Editing a minibinder against a helix-hairpin-helix protein

The target is a helix-hairpin-helix domain-containing protein from a Gemmatimonadota bacterium.

Target sequence: MQRIISVAVLTICLYGSNAQGQVGKNETVLNPNRAGVEQLLALAQLDSALAEGIIKRRPFIGMEAFDAYLDSTLADSVQAELYVNLFLPINLNTASDAKMKLVPGVGKRMAHEFEEYRPYKSMAQWRREIGKYVDDDELARMERYVFLENRP

Starting binder: SLLAQLERLRPSFPPDNFRQLARFFRRFRRHRRRHGGRGLEEFKEEFEEIYNTFPAEVREVLEYFADRLFRE

Backbone model:
Amino acid sequence: MQRIISVAVLTICLYGSNAQGQVGKNETVLNPNRAGVEQLLALAQLDSALAEGIIKRRPFIGMEAFDAYLDSTLADSVQAELYVNLFLPINLNTASDAKMKLVPGVGKRMAHEFEEYRPYKSMAQWRREIGKYVDDDELARMERYVFLENRP
Amino acid sequence: SLLAQLERLRPSFPPDNFRQLARFFRRFRRHRRRHGGRGLEEFKEEFEEIYNTFPAEVREVLEYFADRLFRE
């Protein structure tokens, strides 16, 4: 009788570290590298062919790679709607102007403000500086889509 | 295969990190062929170090690979 060898402990540790790197109320935003086919098909912008194509093309390095993959398939307005619920968080200190604008609701002015206060040392600093321009609900919403490198 | 998936990422992956990860995959595959699921602790520790030292942008990809390396 063979034992099933589980790596669940390592997987939990790695997932826990990644979860700490993402802040805000992120339980409803799906990850293009991890979401199941059933979760992908729950999104109105995806049909079966596109959902399977996403899974087959995994892994994606960052949101720009995912966006580029979809460019030939979805109109820009449909992609913007999709990204509300299916997104790879962007690095607040290193993301390009183009990558920051992929964040739902972030246009030219907000992307400029994100960049203006670099380098960020903490999410608290980002919340303080960006909170000057948006209310708390909008700040919490945007926080779903961004991260900082949080290692001591 | 995981090496084939990793090779697709080469143009977008930092070169030194790519080489280190590719070496890790080859060593891991060789070990699995010889020993099955036994003796993985050193590989798990090495992968955690890789995860903790690589650029944050590739961590999502490293999590993807961790799930597949250590569950097969």

Every structure and binding effect described here is computed, not measured.

1. What does E48R+E63K do to the starting design? Prediction: computed binding goes down. Before the edits, binder E48 in helix 3 grazes target C13, while E63 in helix 4 rests on target Y15 and forms a salt bridge with R34. The variant cannot be placed reliably. Lysine would plausibly repel R34, though either charge reversal could be responsible.

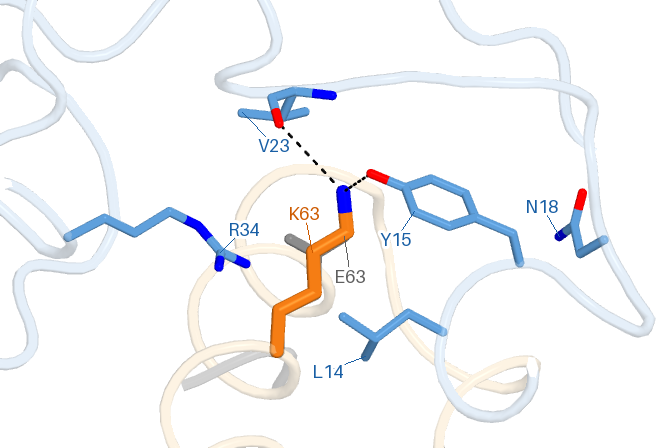
E63K near target Y15 and R34, with the old side chain gray, the new one orange and target residues blue. In every panel, a dashed line is a polar contact in that particular model; only those that persist from model to model count as bonds in the text.

2. How does Q5E+Y64M compare with the start? Prediction: it ranks far lower. Binder Q5 in helix 1 hydrogen-bonds to the backbone of target R58 and lies against P59, and Y64 in helix 4 covers both residues. No dependable pose emerges. Flexible methionine may be a poor substitute for a flat ring here.

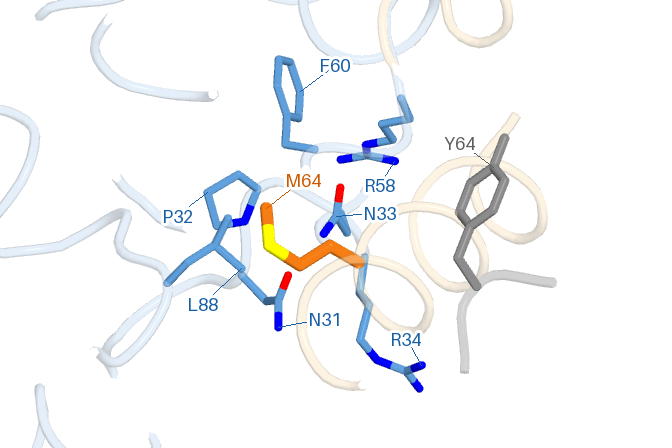
Y64M, overlaid on the earlier pose, near target N33 and R58.

3. What follows from V61I+R71S? Prediction: the pair is expected to reduce affinity. Binder V61 in helix 4 nestles against target P59 and I61, whereas R71, in a loop, has no lasting contact. The variant's position is uncertain, perhaps because an extra carbon crowds a snug hydrophobic site.

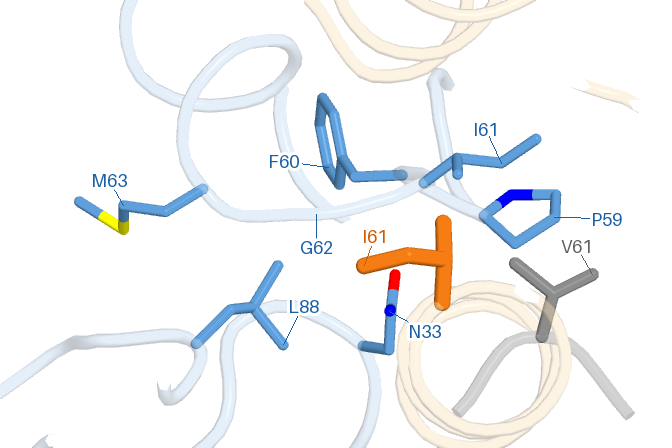
V61I, overlaid on the earlier pose, near target P59 and I61.

4. What about Q5E+E60H+E63D? Prediction: binding is expected to be much stronger, and this design becomes the incumbent. In helix 4, binder residue 60 trades a hydrogen bond with target N31 for one with the I61 backbone, and packs against F147. Binder E5 keeps target P59 but loses the R58 bond, and D63 lets go of Y15 and R34. The pose moves, taking binder A56 off target F147. Histidine's new contacts may explain the gain, but no edit is tested alone. Since Q5E is tolerated here, suspicion for round 2 falls on Y64M.

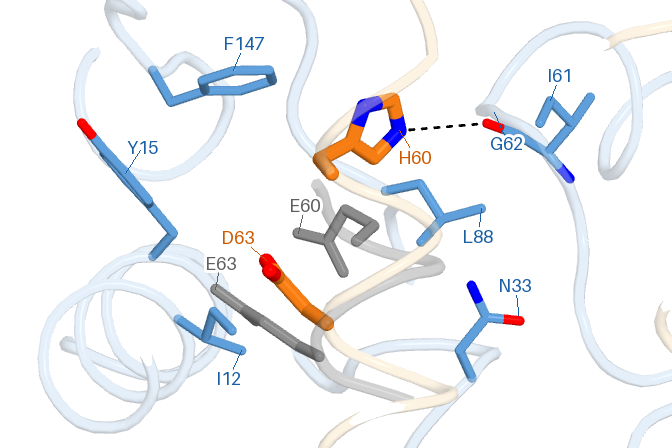
E60H and E63D near target Y15, I61 and F147.

5. How does the incumbent respond to E45R+F65G? Prediction: computed binding drops sharply, leaving no trustworthy pose. Binder E45 in helix 3 has no regular partner on the target, but F65 in helix 4 leans on target P59. Glycine removes that ring and may also loosen the helix.

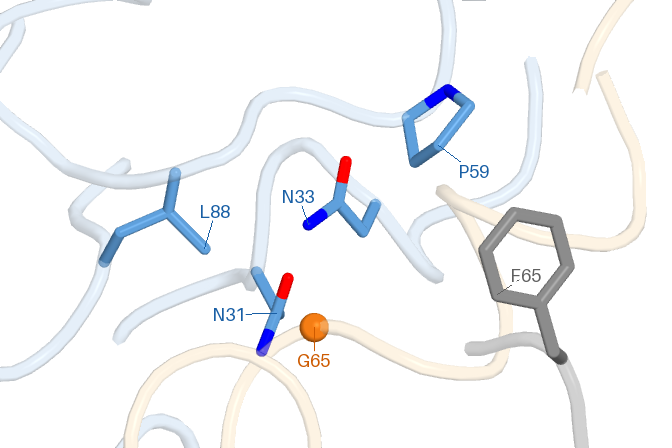
F65G, overlaid on the earlier pose, near target P59 and L88.

6. Where does E41V+R59K+F65M rank? Prediction: far below the incumbent. Binder E41 in helix 3 makes no stable contact. R59 in helix 4 pairs with target E149, bonds to the R151 and P152 backbones, and lies against R151 despite their like charges. The variant finds no clear placement. F65 and its packing on target P59 are again replaced, a possible common cause with round 5.

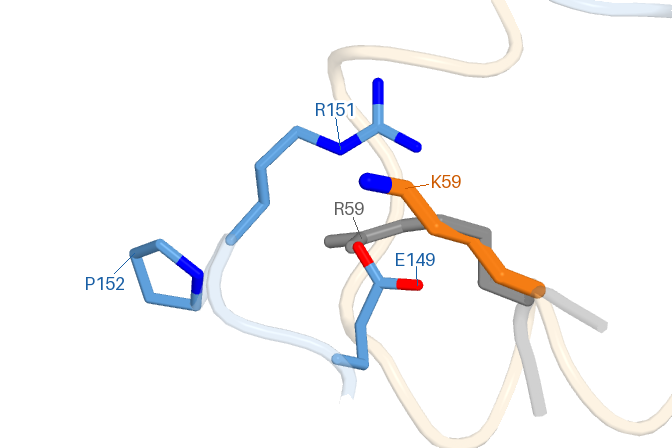
R59K, overlaid on the earlier pose, near target E149, R151 and P152.

7. What is the effect of E57D+V58N, both in helix 4? Prediction: the pair is expected to enhance affinity, and both edits carry forward. Binder E57 hydrogen-bonds to target T94; D57 keeps that bond and adds both a bond and packing with N91. Binder N58 only brushes target I61, where valine packed, and the shifted pose costs binder N52 its bond to target R151. The shorter acid may fit the polar pair better.

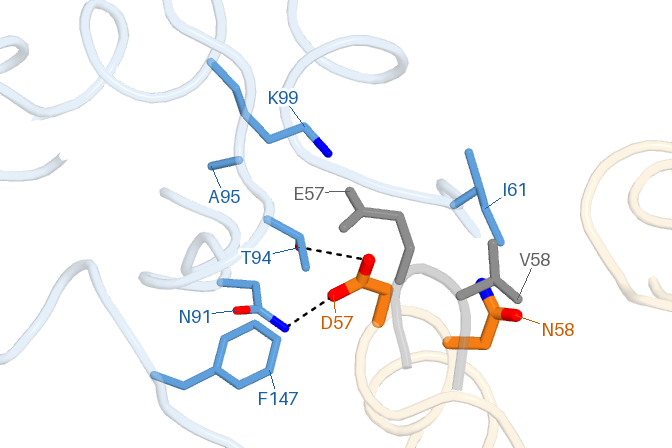
E57D and V58N near target I61, N91 and T94.

8. What happens with E5Y+H60L? Prediction: computed binding is much weaker. Binder Y5 touches target P59 just as glutamate does. In an altered pose, binder L60 settles against target P89 and F147, but its side chain cannot make histidine's hydrogen bond to the I61 backbone. Losing that polar anchor is a plausible cause.

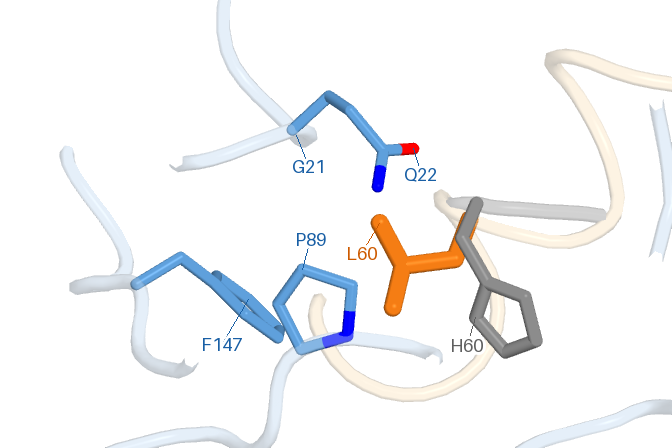
H60L near target P89 and F147, with the old binder overlaid on the new pose.

9. How does E5P+L9A+F13I fare? Prediction: it ranks about level, so the incumbent stays. Binder L9 in helix 1 and F13 in the following loop both give up packing on target I61. Binder P5 merely skims target R58 and P59, and A9 skims P59. As the pose moves, binder V61 leaves target P59, R59 gains target F147, and H60 swaps its I61 backbone bond for one to P89 while packing on L88. These new contacts may offset the losses.

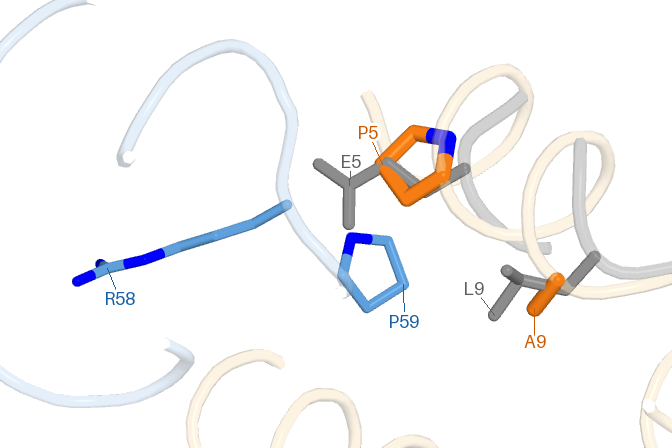
E5P and L9A near target R58 and P59, with the old binder overlaid on the new pose.

10. What does L9E+A56G bring? Prediction: the pair is expected to be very harmful, and its docking is unresolved. Binder L9 lies on target I61, and A56 in helix 4 on target E149. A charge beside hydrophobic I61 could be costly, as could a flexible glycine in the helix.

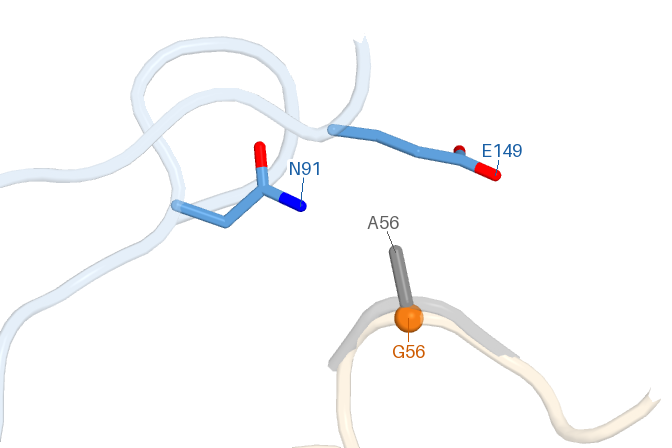
A56G, overlaid on the earlier pose, near target N91 and E149.

11. And D57N+R59K? Prediction: computed binding falls steeply. In the incumbent, binder D57 bonds to target N91 and T94, and R59 forms a salt bridge with E149. The variant has no convincing pose. Asparagine is nearly aspartate's size but uncharged, so it may accept those hydrogen bonds less well; lysine may also contribute.

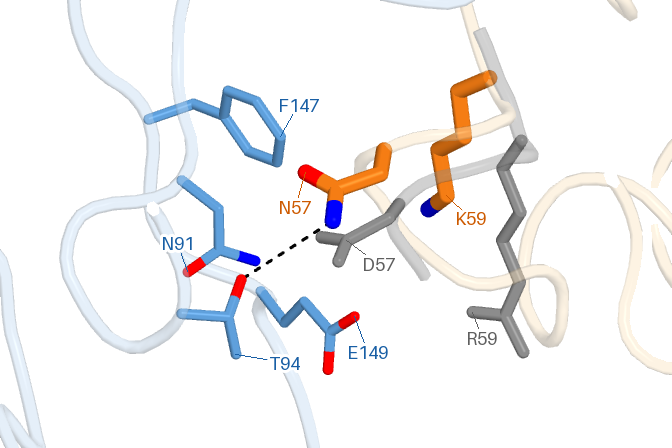
D57N and R59K near target N91, T94 and E149.

12. What comes of L9F+A56R? Prediction: computed binding is essentially unchanged, and the incumbent remains. Binder F9 spans target P59 as well as I61. Binder R56 packs on target F147 and E149 and makes hydrogen bonds involving the backbone at L148 and E149, but approaches positively charged R151. With the pose displaced, binder D57 and H60 gain contacts, while E5 leaves target P59 and R8 loses its bonds to the target R57 and R58 backbones. Gains and losses seem to cancel.

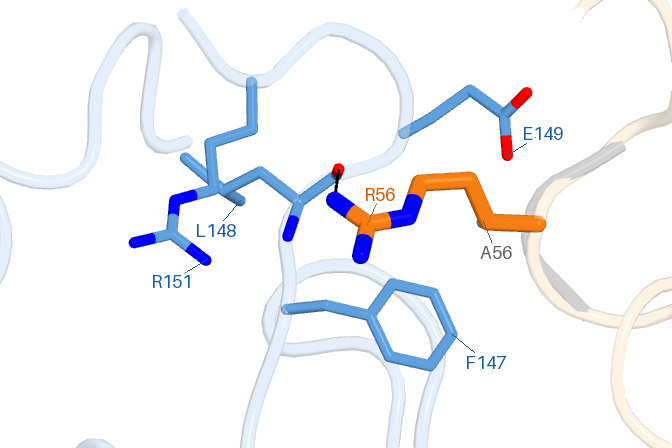
A56R near target F147, L148, E149 and R151, with the old binder overlaid on the new pose.

13. How does F13Y+V61M compare? Prediction: it ranks much lower, with no reliable arrangement. In the incumbent, binder F13 and V61 both press on target I61, and V61 also on P59. Tyrosine adds a hydroxyl near a hydrophobic patch, and methionine is longer than valine. As in round 3, enlarging binder residue 61 may cause crowding.

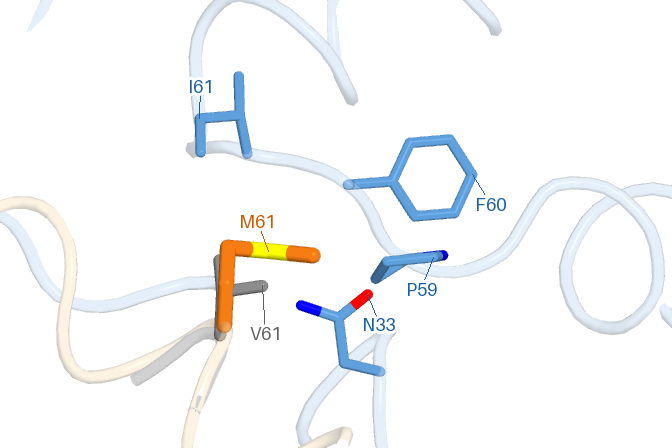
V61M, overlaid on the earlier pose, near target P59 and I61.

14. What does R59K+H60N do? Prediction: the pair is expected to be helpful and yields a new incumbent. Binder K59 gives up the salt bridge to target E149, while N60 preserves the bond to the I61 backbone. The pose adjusts, and binder R8 gains a bond to the target P59 backbone. A compact amide may suit this anchor, though the contacts only partly explain the gain. R59K now looks a less likely culprit in rounds 6 and 11.

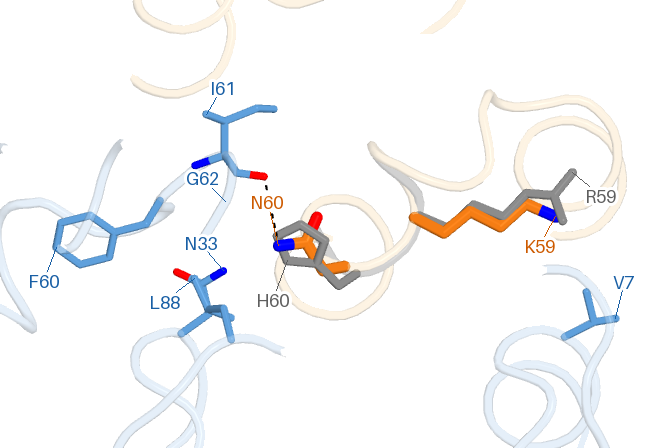
H60N and R59K, with target N33, F60 and I61 drawn and the old binder overlaid on the new pose.

15. What results from N52F+D67G? Prediction: computed binding is weaker. Binder residue 52 in helix 3 has no persistent target contact as either side chain. G67 in helix 4 loses aspartate's salt bridge to target R34, and the pose changes. The missing charge pair, or a less stable helix, is a likely explanation.

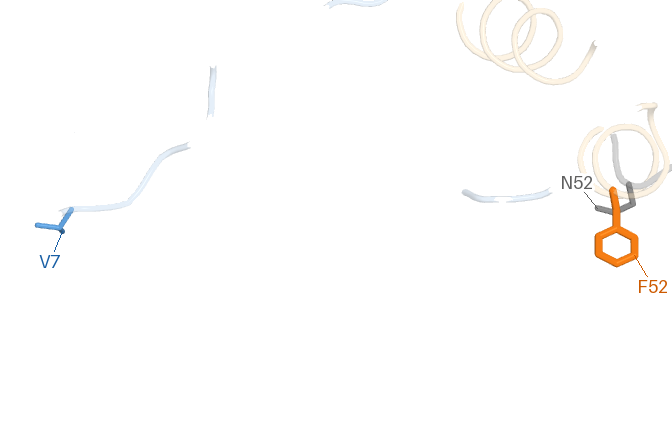
N52F with target V7.

16. How does F13L+D63E rank? Prediction: higher than the incumbent, so both edits are kept. Binder L13 only grazes target I61, where phenylalanine packed, and the restored E63 lightly reaches target I12, C13 and R34. In the shifted pose, binder L9 gains target P59 and N60 adds a bond to the F60 backbone, while binder R8 and V61 lose their contacts with P59. The edited residues' own faint contacts do not explain the gain.

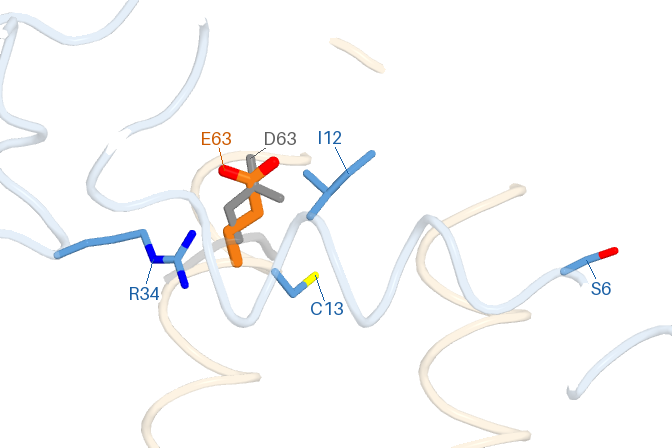
D63E near target I12, C13 and R34.

The round 16 design is the best overall. It carries Q5E+F13L+E57D+V58N+R59K+N60 in place of E60, ranks far above the start and has a confidently predicted interface.

Final binder: SLLAELERLRPSLPPDNFRQLARFFRRFRRHRRRHGGRGLEEFKEEFEEIYNTFPADNKNVLEYFADRLFRE

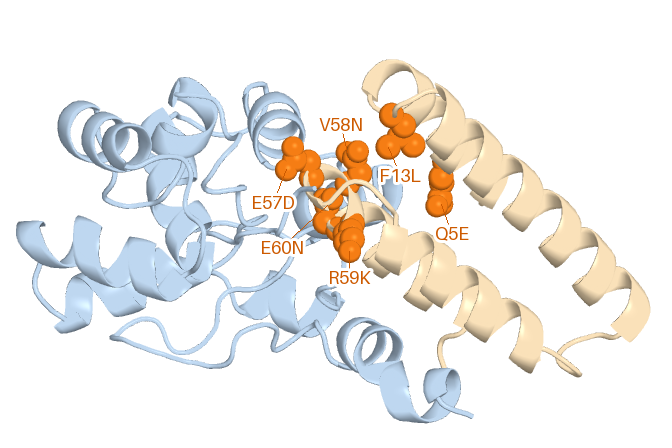
The final complex, with the target pale blue, the binder pale orange and side chains that differ from the start as orange spheres.

What does this target want? The predictions favor a binder that covers the target loop from R57 to I61, mainly using helices 1 and 4. Binder L9, V61 and Y64 supply packing around target P59 and I61, helped by E5 and S12. Valine appears suited to binder position 61 and an aromatic ring to 64 and 65, while 9 tolerates alanine or phenylalanine.

Polar anchors surround this patch. The predictions favor asparagine or histidine at binder position 60 for the target backbone, aspartate at 57 for target N91 and T94, and an acid at 67 for target R34. Binder R8 bonds to the target R57 and R58 backbones, A56 rests on target E149, and E48 lies against target V7 and L10.

The predictions disfavor glycine in helix 4, larger residues at binder position 61, leucine at 60, asparagine at 57, a charge at 9 and reversed charges at 48 and 63. Because every edit comes with at least one other, each preference remains an inference.